User: The target is arsenate reductase from Microbacteriaceae, possibly just one domain of it.
Target sequence: MKPLPLVDAACAPVATHAIGQEAASAVAAILKALADPLRLRMLSAIAADPRGECCVCDLSALADLSQPTVSHHLKVLKDVDVLVSERRGTWVWYRITPERRSAVTALLALLVDDLIQEQS
Starting binder sequence: SEEFFRRVERELDRLLDEIEEDPDFDEEYEDDVALFFSMLLMALRNGELSEEDMERFLENLKEEGKEKFRENFREIFEEVREEVRERRRRQ
Every structure and every outcome we discuss is computed by a model; none has been measured in the lab. What does A34I do to the binder's predicted affinity for the target?

Reply: A34 sits on the binder's helix 2, against the target's R87. The edit lowers the predicted affinity, so A34 stays. The model gives I34 no reliable placement. A likely reason is bulk: isoleucine is much larger than alanine, and its greasy side chain offers a charged arginine little.

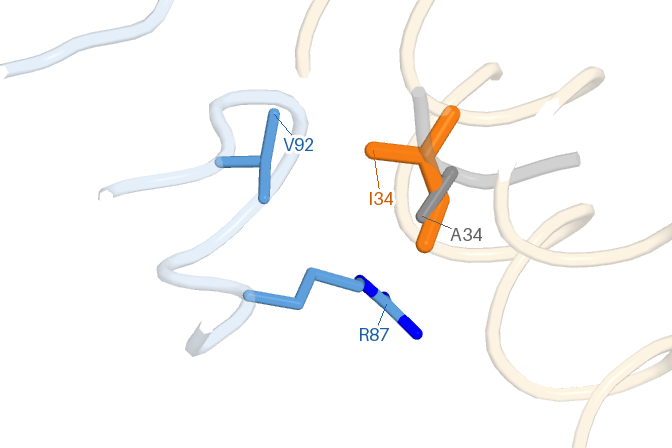
A34I on the binder beside the target's R87 and V92, with the old side chain gray, the new one orange and the target's residues blue. In every panel, a dashed line is a polar contact in that particular model; some don't hold up in repeat predictions, and the text doesn't count them.

User: Would ordering E9M + L16E give me a better binder than the working design?

Reply: Both positions are on helix 1. E9 hydrogen-bonds to the target's W91 and, through its own backbone, to T90. L16 rests on R87 and T90. No, a far worse binder is predicted, and neither edit is kept. Neither new residue is placed with confidence. Methionine gives up the charged end of E9, which may be part of the cost, but the pair can't be separated.

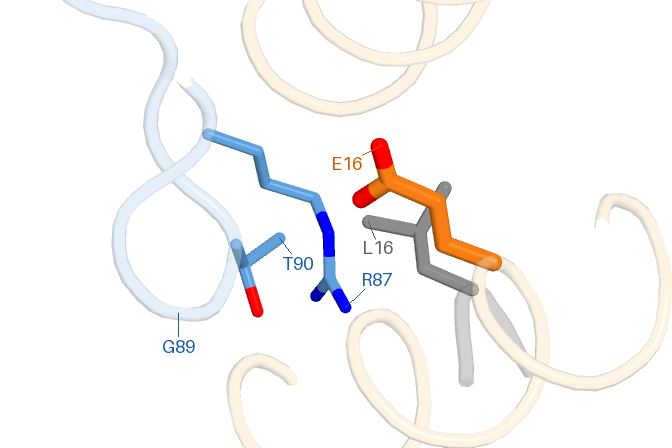
L16E, laid onto the earlier design's pose, with the target's R87, G89 and T90.

User: Does E9K + M42K improve binding, or is it a liability?

Reply: E9 has the T90 and W91 hydrogen bonds just described. M42, on helix 2, nestles against the target's C57, S60 and W91. The pair is a severe liability by prediction, and the working design is unchanged. Again the new side chains have no dependable position. M42K puts a positive charge where a greasy side chain was, and E9K reverses a charge. Either could hurt, and the design doesn't say which does.

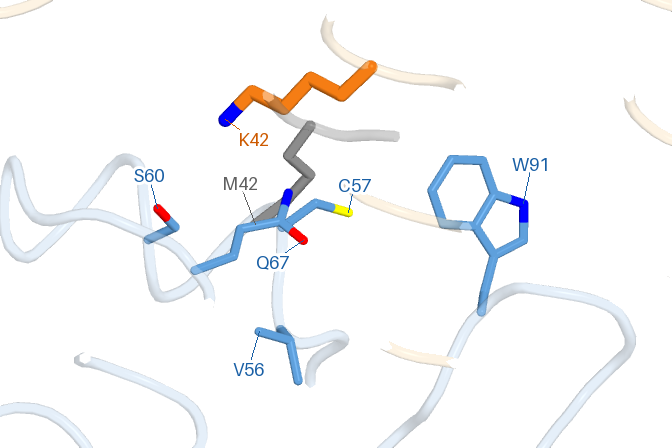
M42K with the target's V56, C57, S60, Q67 and W91.

User: What does F5S + L16S + S38A do to predicted affinity?

Reply: F5 leans on the target's W91, and L16 covers R87 and T90. S38, on helix 2, touches W91 while its side chain hydrogen-bonds to the backbone of T90 and V92. The three edits together lower predicted affinity drastically, and all are dropped. The new residues can't be placed reliably. All three side chains shrink, so lost contact is a fair guess, though no single edit can be blamed.

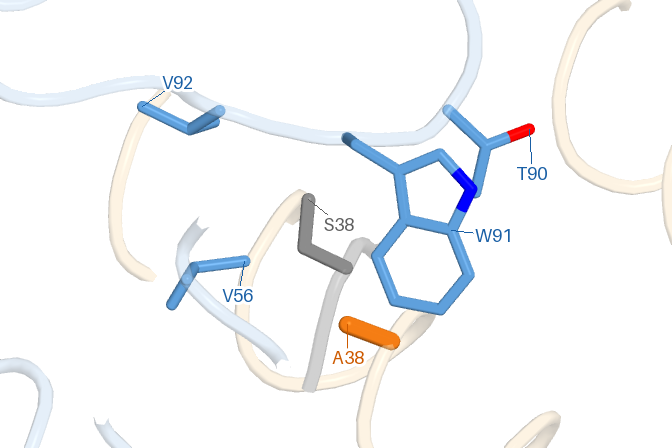
S38A with the target's V56, T90, W91 and V92.

User: Would ordering D31E give me a better binder than the working design?

Reply: D31 is on helix 2 and forms a salt bridge with the target's K78. Yes, a better binder is predicted, and E31 is carried forward. E31 keeps the K78 salt bridge. Nearby, E30 gains one with R87, and L35 reaches V92 and adds a backbone hydrogen bond to Q67, while S38 loses its bond to V92. Glutamate has the same charge on a longer side chain, which may suit this lysine better.

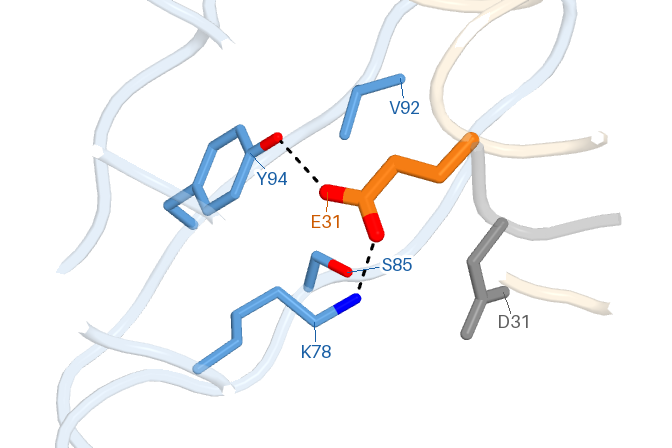
D31E with the target's K78, S85, V92 and Y94.

User: Does S38A + M39H + R81E improve binding, or is it a liability?

Reply: In the working design, S38 rests on the target's W91, M39 only grazes Q67, and R81, on helix 4, has no lasting contact. The set improves predicted binding, and all three edits are kept. A38 still meets W91, H39 sits more firmly against Q67, and E81 lightly touches S66, Q67 and P68. Histidine's polar ring may suit Q67 better than methionine does, but the credit belongs to the set.

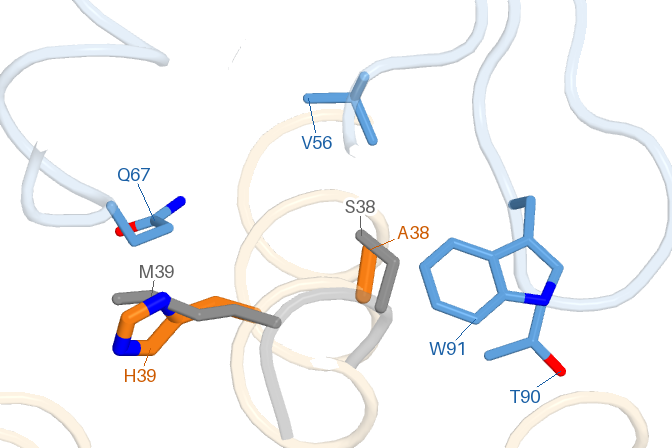
S38A and M39H with the target's V56, Q67, T90 and W91.

User: What does E28D do to predicted affinity?

Reply: E28, on helix 2, lies against the target's K75 and forms a salt bridge with it. Nothing meaningful; predicted affinity holds steady, and E28 stays. D28 has only slight contact with K75 and no salt bridge. Aspartate is shorter, which probably explains the lost reach. The steady result suggests that this salt bridge adds little.

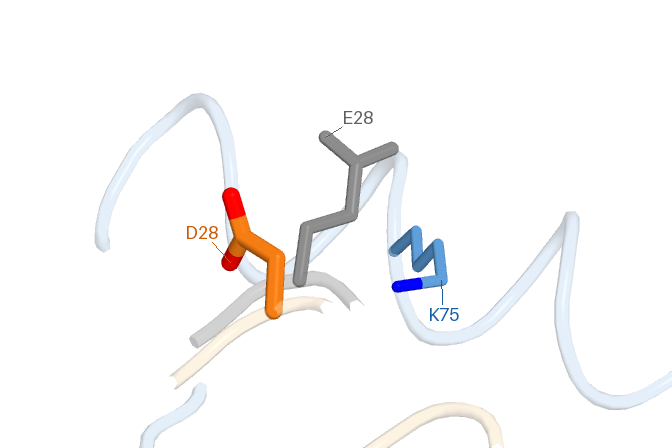
E28D with the target's K75.

User: Would ordering A38N + F77V give me a better binder than the working design?

Reply: A38 touches the target's W91, and F77, on helix 4, covers Q67 and P68. Yes, a better binder is predicted, and both edits carry forward. N38 touches V56 as well as W91, and its side chain hydrogen-bonds to the backbone of T90 and V92. V77 keeps only P68. The polar end of asparagine, which alanine lacks, is the likelier source of the gain, but the two edits weren't separated.

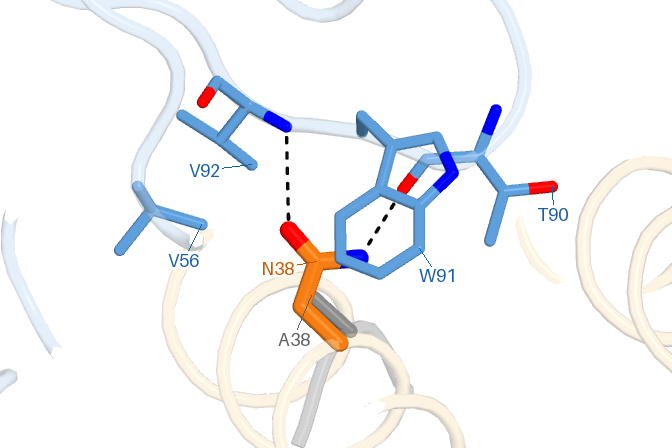
A38N with the target's V56, T90, W91 and V92.

User: Does E9Q + D17S improve binding, or is it a liability?

Reply: E9 still hydrogen-bonds to the target's T90 and W91, and D17, on helix 1, forms a salt bridge with R87. The pair is a severe liability by prediction, and neither edit is kept. Q9 has just a faint contact with W91, and S17 has nothing steady. D13 also loses its salt bridge with R87, though E30 picks one up. Both edits remove a negative charge, which probably weakens the hold on R87; their separate shares are unknown.

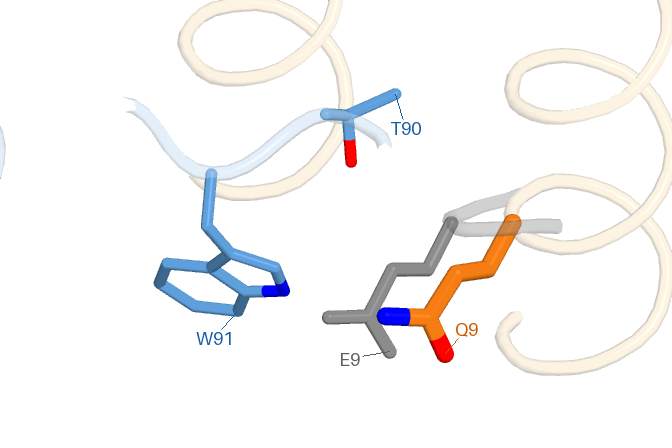
E9Q with the target's T90 and W91.

User: What does N38Q do to predicted affinity?

Reply: N38 touches the target's V56 and W91, and its side chain hydrogen-bonds to the backbone of both T90 and V92. The edit lowers predicted affinity sharply, so N38 stays. Q38 keeps the V92 bond and gains contact with V92, but loses the bond to T90. Around it, D32 drops a hydrogen bond to S71 and M42 loses S60. Glutamine has the same polar group on a longer side chain, and that extra length probably fits badly here.

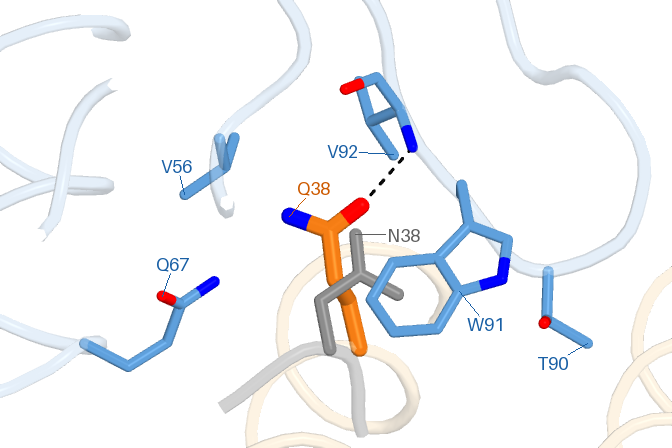
N38Q with the target's V56, Q67, T90, W91 and V92.

User: Would ordering D13L + E28L give me a better binder than the working design?

Reply: D13, on helix 1, forms a salt bridge with the target's R87, touches G89 and T90, and hydrogen-bonds to T90 through its backbone. E28 pairs with K75. No, a far worse binder is predicted, and both acids stay. L13 still touches G89 and T90, and L28 shifts to K78, but both salt bridges are gone, as are E9's hydrogen bonds to T90 and W91. Greasy side chains probably suit these charged neighbours poorly, though which leucine does more harm is unclear.

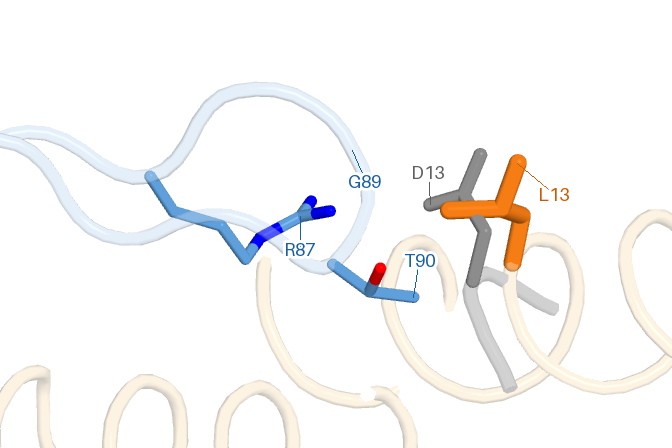
D13L with the target's R87, G89 and T90.

User: Does L35I improve binding, or is it a liability?

Reply: L35, on helix 2, sits against the target's V56, S71 and V92. The edit improves predicted binding, and I35 is carried forward. I35 holds V56 and S71 and trades V92 for Q67. Elsewhere, F5 meets W91, D32 hydrogen-bonds to Q67 and N38 reaches C57, while E28 loses its salt bridge with K75. Leucine and isoleucine are equally greasy and equal in size, so the gain may come from shape, but the contacts don't settle it.

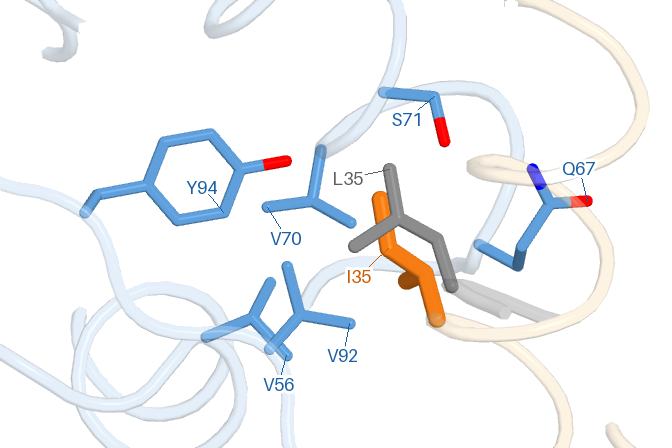
L35I with the target's V56, Q67, V70, S71, V92 and Y94.

User: What does N38S do to predicted affinity?

Reply: N38 now touches the target's V56, C57 and W91 and keeps its side-chain hydrogen bonds to the backbone of T90 and V92. Nothing meaningful; predicted affinity holds steady, and N38 stays. S38 loses V56 and C57 but keeps W91 and both hydrogen bonds. Those surviving bonds are a plausible reason that the smaller side chain costs nothing.

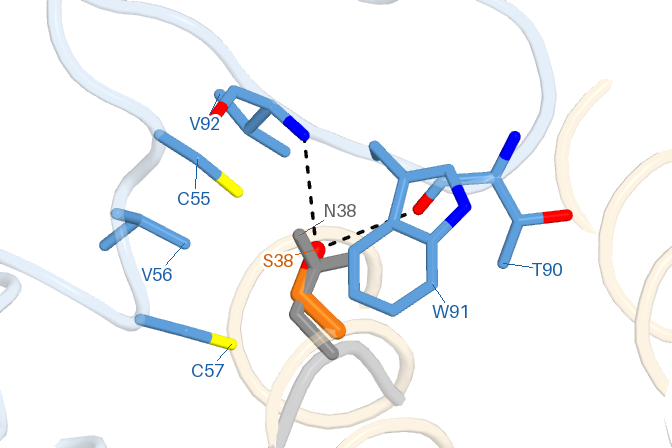
N38S with the target's C55, V56, C57, T90, W91 and V92.

User: Would ordering L16W + H39Q give me a better binder than the working design?

Reply: L16 covers the target's R87 and T90. H39 hydrogen-bonds to S60 and lies against S60, S66 and Q67. No, a worse binder is predicted, and neither edit is kept. Yet W16 touches W91 and V92 as well as R87 and T90, and Q39 keeps the S60 bond and adds one to the backbone of L65. The contacts don't explain the loss, and the two edits can't be told apart.

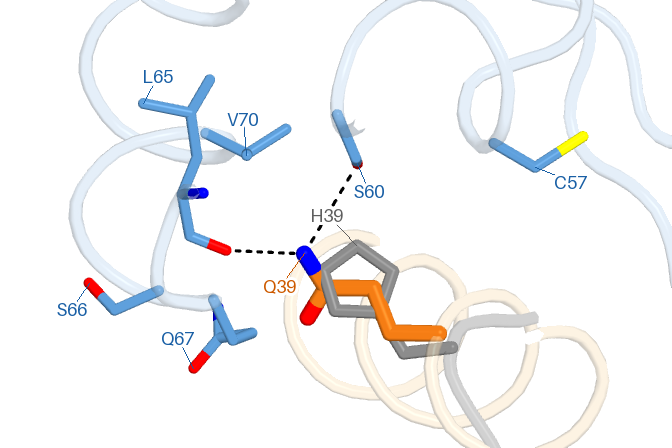
H39Q with the target's C57, S60, L65, S66, Q67 and V70.

User: Does I35M + L41E + E81A improve binding, or is it a liability?

Reply: I35 touches the target's V56, Q67 and S71, and L41, on helix 2, touches T90 and W91. E81 meets S66 and Q67, and its side chain hydrogen-bonds to the backbone of Q67. The set is a severe liability by prediction, and all three edits are dropped. None of the new residues has a trustworthy position. L41E swaps a greasy contact with W91 for a charge, a probable contributor, but the set hides each edit's share.

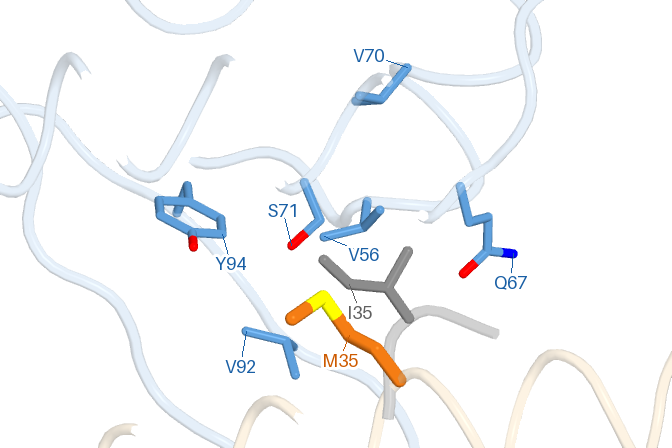
I35M with the target's V56, Q67, V70, S71, V92 and Y94.

User: What does F5I do to predicted affinity?

Reply: F5, near the start of helix 1, rests on the target's W91. Nothing meaningful; predicted affinity holds steady, and F5 stays. I5 has no lasting contact with the target. Isoleucine lacks phenylalanine's aromatic ring, and the steady result suggests that the ring's contact with W91 matters little.

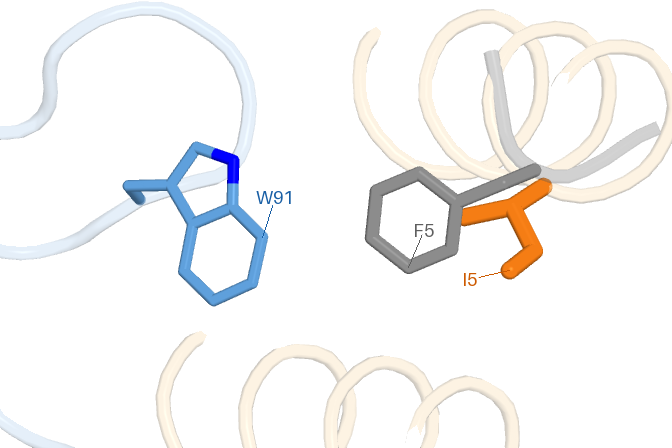
F5I with the target's W91.

User: Would ordering D13S give me a better binder than the working design?

Reply: D13 has its salt bridge with the target's R87, contact with G89 and a backbone hydrogen bond to T90. No, an equivalent binder is predicted, and D13 stays. S13 keeps G89 and the backbone bond and touches T90, but has no charge to offer R87. D17 and E20 also pair with R87 in the working design, which may cover the loss.

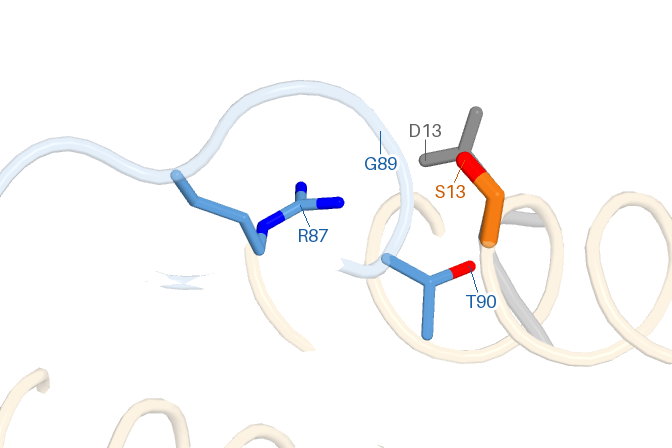
D13S with the target's R87, G89 and T90.

User: Which design is the best overall, and what does this target want from a binder?

Reply: The best is the working design as it stood after L35I. It differs from the start by D31E, L35I, S38N, M39H, F77V and R81E, and is predicted to bind far better.
Final binder sequence: SEEFFRRVERELDRLLDEIEEDPDFDEEYEEDVAIFFNHLLMALRNGELSEEDMERFLENLKEEGKEKFRENFREIVEEVEEEVRERRRRQ

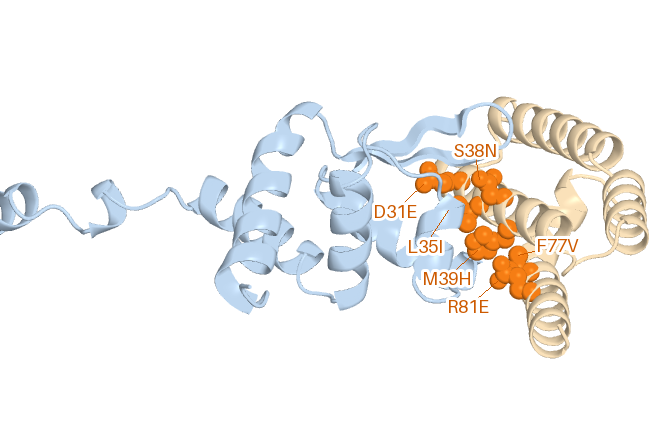
The whole final complex, with the target pale blue, the binder pale orange and the side chains that differ from the start shown as orange spheres.

The predictions favor a binder whose helices 1 and 2 carry most of the interface. On helix 1, they favor acids facing the target's R87. D13 alone can become serine, but losing E9 and D17 together is costly, and every design that changes E9 does badly, always alongside another edit. L16 is best left as leucine, though it too was never changed alone. F5 tolerates isoleucine.

On helix 2, position 31 wants glutamate for K78, and position 35 favors isoleucine against V56, Q67 and S71. Position 38 wants a short polar side chain that bonds to the backbone of T90 and V92: asparagine and serine do equally well, while glutamine is too long. Alanine there appears in both a losing and a winning set, so its own effect is open. Position 34 should stay small. M42 and L41 probably should stay greasy near W91, and histidine at 39 looks useful beside S60 and Q67, but those three rest on grouped edits. E28 can shorten to aspartate.

On helix 4, glutamate at 81 and valine at 77 belong to winning sets without being proven individually. Above all, avoid bulk at 34, extra length at 38 and, more tentatively, greasy replacements for the acids or charges placed against W91.